# Nanobody variants against a winged helix DNA-binding domain-containing protein from Bacillaceae

Target sequence: MTDKPLNKLNDLIHGKARLGIMSLLMTYGEGDFSFLKDQLGLSDGNLGAHIRKLEEAGYLDVTKLFQNRKPRTLCRLTNEGKDAYADYLATLEEMLYGKERDNHGDKN

Starting nanobody, numbered sequentially along the chain: QVQLVETGGGSVQAGDSLTLSCAASERIPINYIIGWYRQVPGKEREPVAALIVVIDLTNYADSVEGRFTISRDNAKNTMYLRMSSLKPEDTAVYYCAALAVSSRGAGWAYWGQGTQVTVSS

This is the structural model for those sequences.
Amino acid sequence: MTDKPLNKLNDLIHGKARLGIMSLLMTYGEGDFSFLKDQLGLSDGNLGAHIRKLEEAGYLDVTKLFQNRKPRTLCRLTNEGKDAYADYLATLEEMLYGKERDNHGDKN
Amino acid sequence: QVQLVETGGGSVQAGDSLTLSCAASERIPINYIIGWYRQVPGKEREPVAALIVVIDLTNYADSVEGRFTISRDNAKNTMYLRMSSLKPEDTAVYYCAALAVSSRGAGWAYWGQGTQVTVSS
Repeated sequence: MTDKPLNKLNDLIHGKARLGIMSLLMTYGEGDFSFLKDQLGLSDGNLGAHIRKLEEAGYLDVTKLFQNRKPRTLCRLTNEGKDAYADYLATLEEMLYGKERDNHGDKN
Repeated sequence: QVQLVETGGGSVQAGDSLTLSCAASERIPINYIIGWYRQVPGKEREPVAALIVVIDLTNYADSVEGRFTISRDNAKNTMYLRMSSLKPEDTAVYYCAALAVSSRGAGWAYWGQGTQVTVSS
């Protein structure tokens, strides 16, 4: 358990589902609904709700289009989303390992 | 900063198994994405498997789904790619890579030197 307050972590990102969505989009550049659903093991409704929350926060661009005469929903991180994700990870890394670095004073 | 070294490549027969290792010079921070890529001469590197460190989530290319498994041993700072049911089409140089995420988007990619896997029919 870290000594740092948990309120420094972005609550919108802190959680397996939304962190997973952002992590996949950061890794692969973009992802459609089926890809995100399959990778994260979420129901349609649950994934949709998480996408909506991230879009409302300005973290996702959601593009609705047709491919092979069927609807397709593509997601990408906005620049704001990428920044928020990176800040979240930096904060979490500091909470988990920052005391280790301070105590040793080592450079790698 | 992070240095990656692949080992475990070699020549095998179709249907055989092979495990690749990727040793990191230090603990991989949670803001990294670690993966395996492969390259056939004259083609672009293609992704094979990815591990998103912060959530321990794995993803695989369709061509290797169900045959390849990525894993890691945190105590050894080592990632593995277990390859089973190998096919001649899997012949390639295999690279491990790490992508550091920065506050300005995706960070730098660090690559190992690569290890050859050759699968004979």

All structures and outcomes described here are computed predictions, assessed at the binding interface rather than measured.

## 1. Binder position 106

The first variant has proline in place of Ala106, a CDR3 residue with no stable target contact. The mutation is predicted to be neutral and is not kept. Proline also stays off the target, although binder Val101 gains contact with target Leu89.

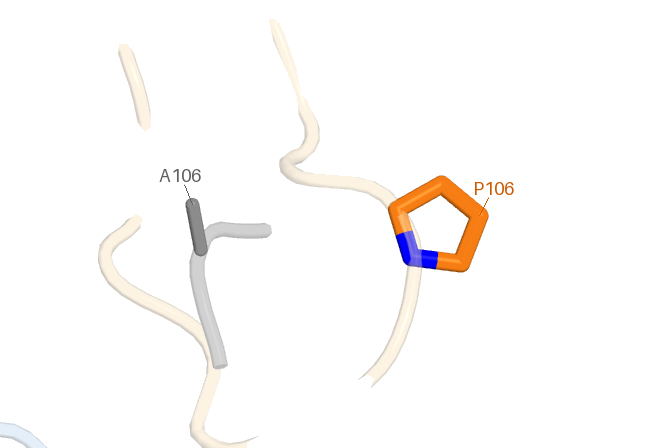
Proline in place of Ala106, with the old binder overlaid on the new pose (old side chain gray, new orange; target residues, blue in close-ups, are too distant to appear). These views use one predicted model apiece and draw its polar contacts as dashes; the text follows the consensus of the predictions, so the two can differ.

## 2. Binder positions 29, 54 and 103

This variant combines phenylalanine in place of Pro29 (CDR1), isoleucine in place of Val54 (CDR2) and glycine in place of Ser103 (CDR3). Val54 rests against target Leu19 and Leu89, while Pro29 grazes target Glu93 and Ser103 grazes target Asp83, Ala86 and Asp87. The variant ranks lower. Ile54 retains only Leu19, and binder Arg27 and Ile30 lose their hold on Glu93. That loss may explain the decline, but no single mutation can be blamed.

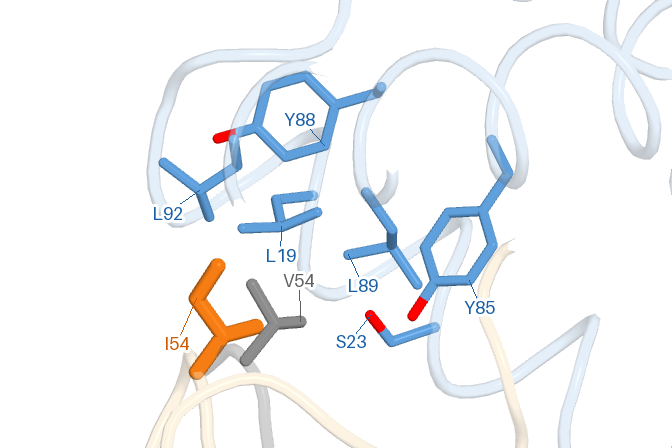
Isoleucine in place of Val54, with target Leu19, Ser23, Tyr85, Tyr88, Leu89 and Leu92.

## 3. Binder position 50

Leucine goes in place of Ala50, a CDR2 residue in marginal contact with target Thr27 and Tyr28. The variant outperforms the starting design in silico and becomes the best design so far. Leu50 has no persistent target contact, so direct interactions do not explain the gain.

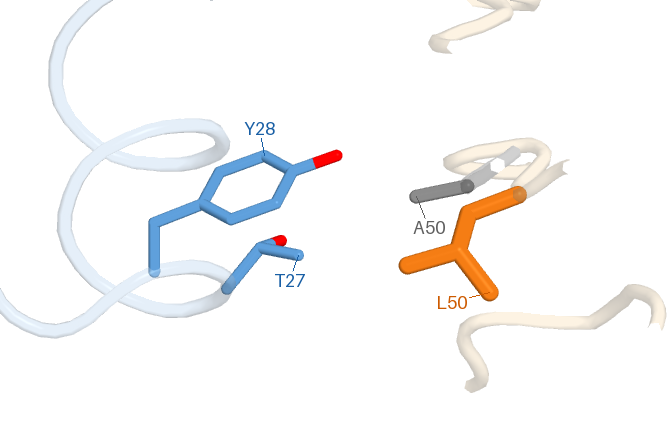
Leucine in place of Ala50, with target Thr27 and Tyr28.

## 4. Binder position 30

Serine is tested in place of Ile30, which lies against target Leu92 and Glu93 and hydrogen-bonds to Glu93 through the backbone. Predicted binding is weaker. Serine keeps the backbone bond and adds a hydrogen bond to Glu93, which apparently cannot compensate for the lost nonpolar packing.

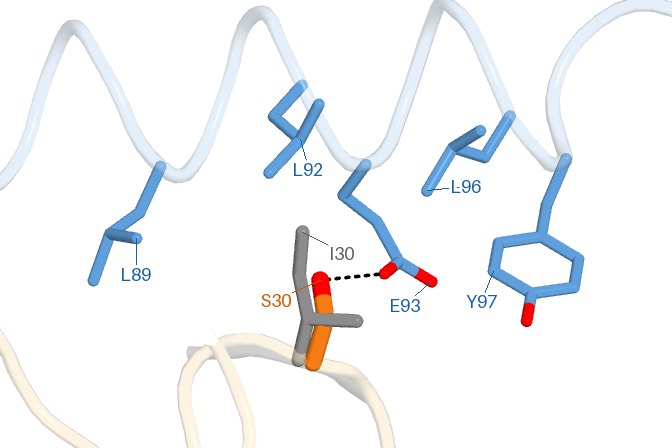
Serine in place of Ile30, with target Leu89, Leu92, Glu93, Leu96 and Tyr97.

## 5. Binder position 57

The mutation is glycine in place of Leu57, a CDR2 residue that brushes target Leu24 and Gln39. It is predicted to be deleterious. Glycine loses these light contacts and may also loosen the loop.

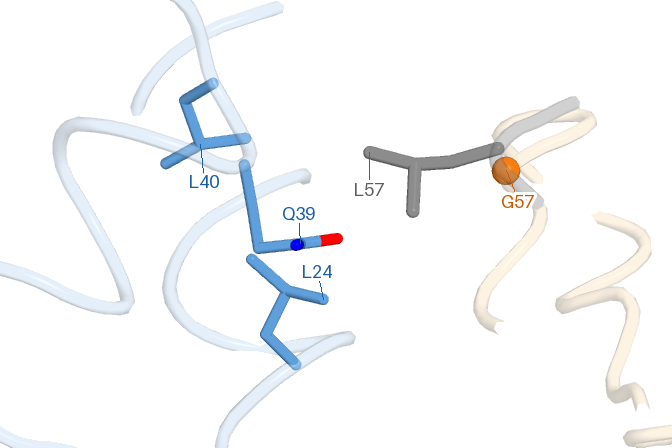
Glycine in place of Leu57, with target Leu24, Gln39 and Leu40.

## 6. Binder position 30

Here leucine stands in place of Ile30, the CDR1 residue against target Leu92 and Glu93. The variant ranks higher and is now the best design so far. Leu30 preserves the backbone bond and the Leu92 contact while trading packing against Glu93 for target Tyr97. Its branch point, farther from the backbone, probably fits this hydrophobic patch better.

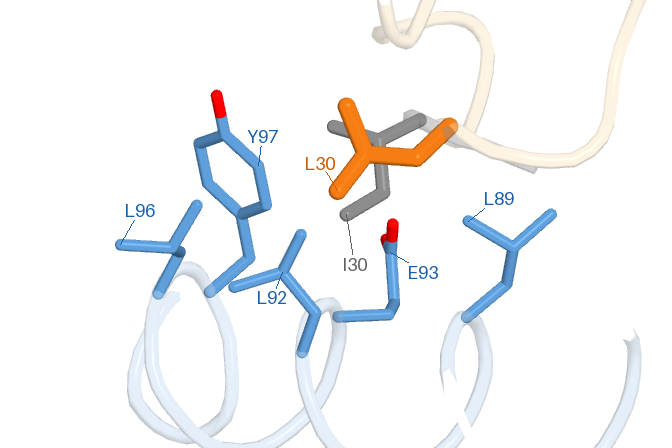
Leucine in place of Ile30, with target Leu89, Leu92, Glu93, Leu96 and Tyr97.

## 7. Binder position 33

This variant carries valine in place of Ile33, which sits against target Thr27 from CDR1. Its rank is essentially unchanged, and isoleucine stays. Valine makes the same contact, suggesting that the extra carbon contributes little.

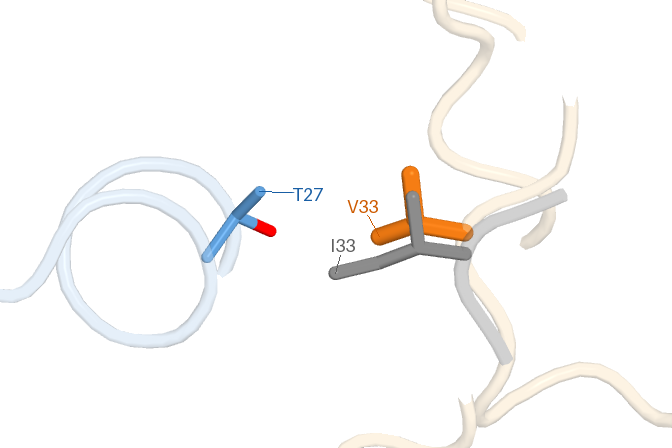
Valine in place of Ile33, with target Thr27.

## 8. Binder position 27

Isoleucine goes in place of Arg27, a CDR1 residue that forms salt bridges with target Glu93 and Glu100 and lies along target Tyr97. Predicted binding is much weaker. Ile27 makes no lasting contact, probably because it lacks both the charge and the reach of arginine.

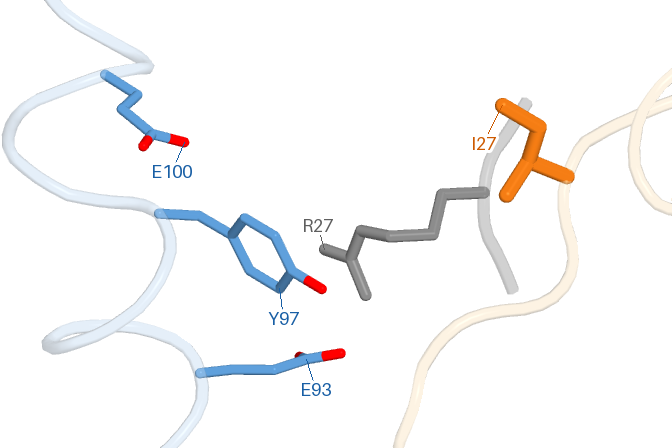
Isoleucine in place of Arg27, with target Glu93, Tyr97 and Glu100.

## 9. Binder position 30

Proline is tested in place of Leu30, which contacts target Leu92 and Tyr97 and makes the backbone bond to target Glu93. The variant ranks far lower. No reliable binding pose emerges, so its contacts are unknown. Proline lacks an amide hydrogen and restricts the backbone, either of which could disrupt the bond to Glu93.

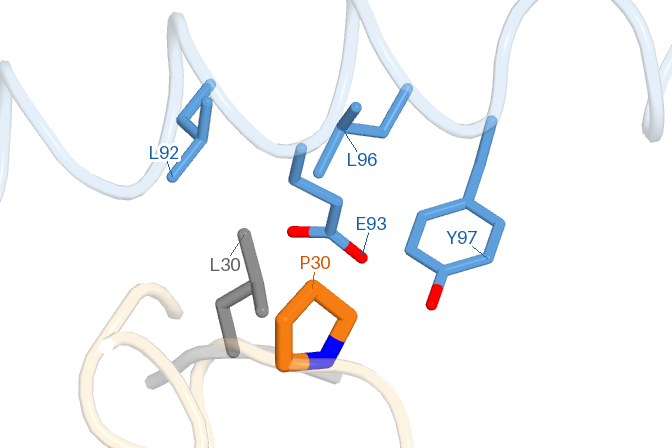
Proline in place of Leu30, with target Leu92, Glu93, Leu96 and Tyr97.

## 10. Binder position 27

The mutation is serine in place of Arg27, the partner of target Glu93, Tyr97 and Glu100. It is predicted to destabilize the complex severely. Ser27 engages none of them, and binder Leu30 also loses Tyr97. A short polar group seems no better a substitute than a nonpolar one.

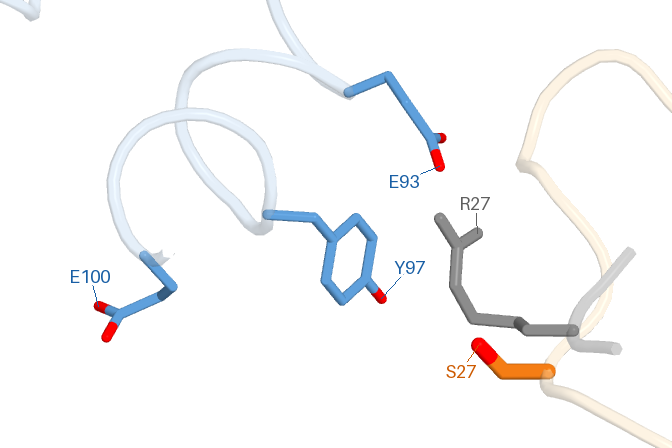
Serine in place of Arg27, with target Glu93, Tyr97 and Glu100.

## 11. Binder positions 27, 59 and 103

This variant has histidine in place of Arg27, serine in place of Asn59 (CDR2) and aspartate in place of Ser103. Arg27 holds target Glu93, Tyr97 and Glu100, and Asn59 rests on target Tyr28. Ser103 contacts target Lys82 and hydrogen-bonds to target Asp83.

The combination underperforms in silico by a wide margin. His27 keeps Tyr97 and hydrogen-bonds to Glu93 but forms no salt bridge. Ser59 hydrogen-bonds to Tyr28, while Asp103 disengages, possibly repelled by Asp83. Their individual effects cannot be separated.

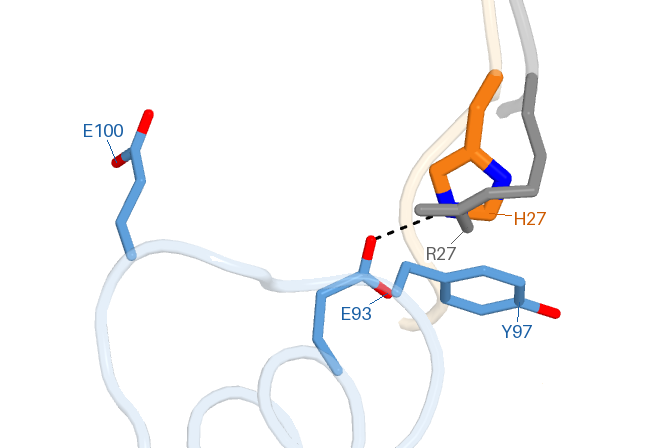
Histidine in place of Arg27, with target Glu93, Tyr97 and Glu100.

## 12. Binder positions 101, 106 and 108

CDR3 receives leucine in place of Val101, glutamate in place of Ala106 and alanine in place of Trp108. Of the original residues, only Val101 consistently touches the target, at Met26. Predicted binding is stronger, and all three mutations enter the best design so far. Leu101 reaches target Met26, Thr27 and Tyr85, while Glu106 and Ala108 remain off the interface. Fuller hydrophobic packing is a plausible cause, though the leucine is not tested alone.

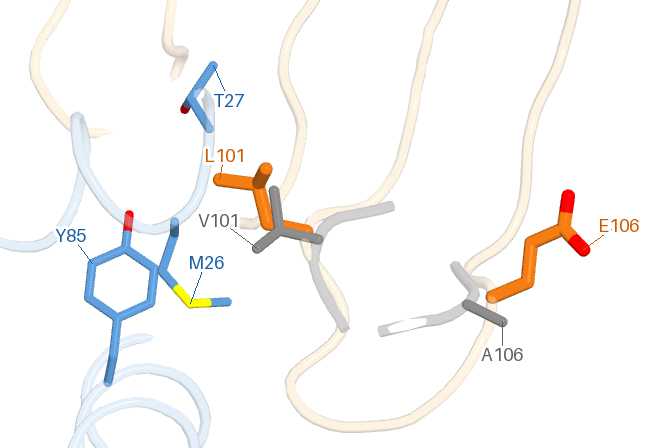
Leucine in place of Val101 and glutamate in place of Ala106, with target Met26, Thr27 and Tyr85.

## 13. Binder position 33

Lysine goes in place of Ile33, which contacts target Thr27. The mutation is predicted to be deleterious. Lys33 only skims Thr27, and binder Leu101 loses target Met26. Given the result with valine, this site appears to prefer a compact nonpolar side chain.

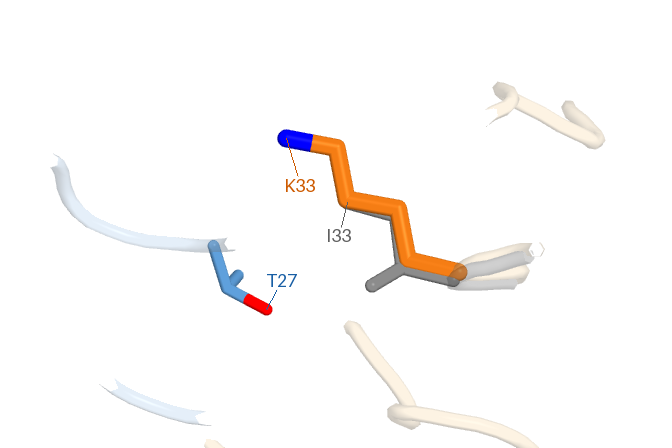
Lysine in place of Ile33, with target Thr27.

## 14. Binder positions 29, 50 and 52

The mutations are phenylalanine in place of Pro29, alanine in place of Leu50 and threonine in place of Ile52 (CDR2). Pro29 and Leu50 lightly touch target Glu93 and Tyr28, respectively, while Ile52 nestles against target Ser23, Leu24 and Thr27. The variant ranks far lower. Its pose is too uncertain to assign contacts. A smaller, polar residue at 52 could weaken the packing, but the variant also reverses the earlier gain at 50, and the cause remains unresolved.

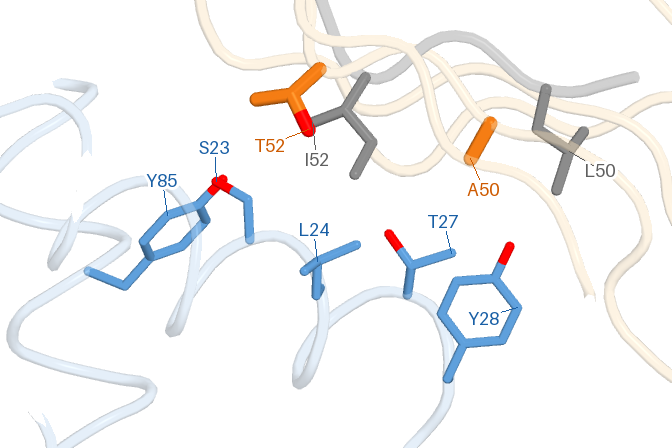
Threonine in place of Ile52 and alanine in place of Leu50, with target Ser23, Leu24, Thr27, Tyr28 and Tyr85.

## 15. Binder position 27

Isoleucine in place of Arg27 is tested with the revised CDR3, in a design where the arginine pairs with target Glu93 and contacts target Tyr97. Predicted binding is again much weaker. Ile27 loses both interactions, and a new salt bridge between binder Arg104 and target Asp87 apparently fails to offset them.

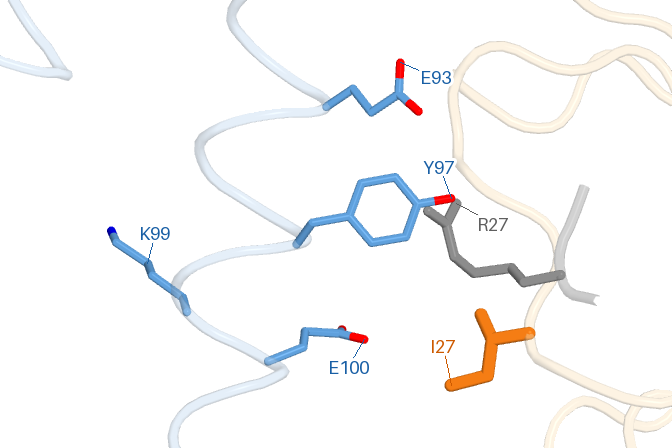
Isoleucine in place of Arg27, with target Glu93, Tyr97, Lys99 and Glu100.

## 16. Binder position 30

This variant has lysine in place of Leu30, which lies against target Leu92 and Tyr97 and bonds to target Glu93 through the backbone. It is predicted to be strongly deleterious. The model finds no dependable pose. Despite the nearby glutamate, this hydrophobic patch probably accommodates a charge poorly.

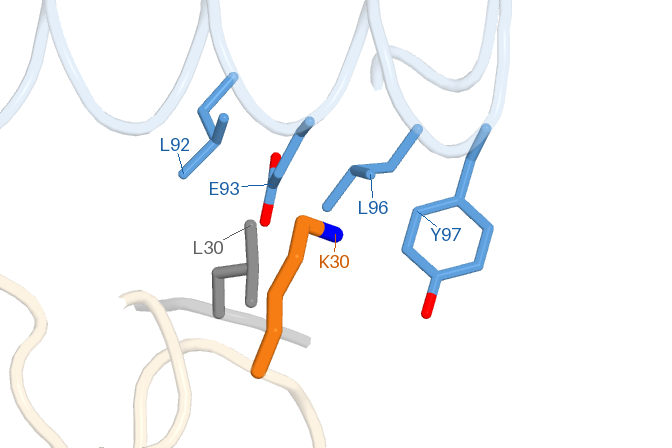
Lysine in place of Leu30, with target Leu92, Glu93, Leu96 and Tyr97.

## 17. Binder position 27

Lysine goes in place of Arg27, which engages target Glu93 and Tyr97. The variant ranks lower. Lys27 retains Tyr97 but loses the salt bridge, suggesting that the reach and shape of the guanidinium group matter as well as its charge.

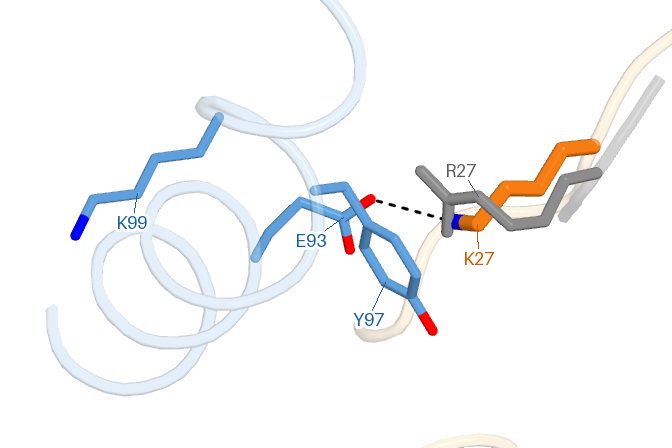
Lysine in place of Arg27, with target Glu93, Tyr97 and Lys99.

## 18. Binder position 50

The mutation is tryptophan in place of Leu50, which only grazes target Tyr28. It is predicted to be neutral, and leucine stays. Trp50 stacks up contact with Tyr28 and hydrogen-bonds to it, but binder Ile52 loses target Ser23 and Leu24, and binder Asn59 no longer rests on Tyr28. The gains and losses appear to cancel.

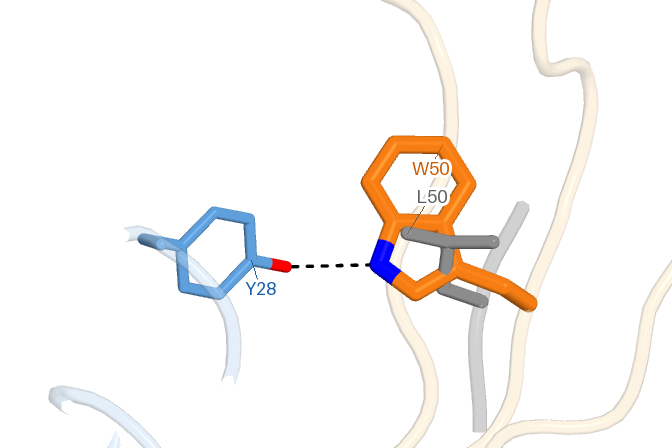
Tryptophan in place of Leu50, with target Tyr28.

## Final design and target preferences

The best design overall is variant 12, which carries Leu30, Leu50, Leu101, Glu106 and Ala108. It ranks far higher than the starting nanobody, and its interface is predicted with confidence.

Final sequence: QVQLVETGGGSVQAGDSLTLSCAASERIPLNYIIGWYRQVPGKEREPVALLIVVIDLTNYADSVEGRFTISRDNAKNTMYLRMSSLKPEDTAVYYCAALALSSRGEGAAYWGQGTQVTVSS

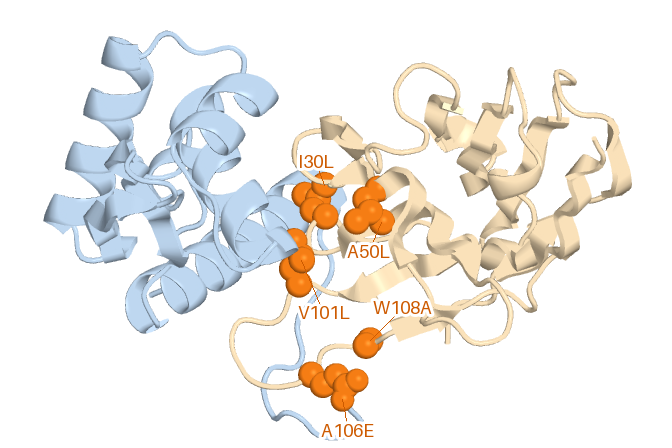
The final complex, with the target pale blue, the binder pale orange and side chains that differ from the start as orange spheres.

The predictions favor hydrophobic packing against the target's helices, supported by specific polar contacts. In CDR1, they favor arginine at binder position 27 to engage target Glu93 and Tyr97, and leucine at 30 to cover target Leu92 and Tyr97 while keeping the backbone bond to Glu93. Isoleucine or valine suits position 33, against target Thr27.

In CDR2, they favor leucine or tryptophan at 50 and leucine over glycine at 57. The final model also places binder Ile52 against target Ser23, Leu24 and Thr27, binder Ile55 against target Leu19 and Ser23, and binder Asn31 and Val54 against target Leu89. Binder Asn59 hydrogen-bonds to target Tyr28 and Gln39. In CDR3, Leu101 covers target Met26, Thr27 and Tyr85, while binder Ser103 and Arg104 meet target Asp83 through a hydrogen bond and a salt bridge. None of these contacts is tested in isolation.

The predictions disfavor replacing binder Arg27, even with lysine, and placing serine, proline or lysine at 30 or lysine at 33. Added bulk helps little when it displaces neighboring contacts.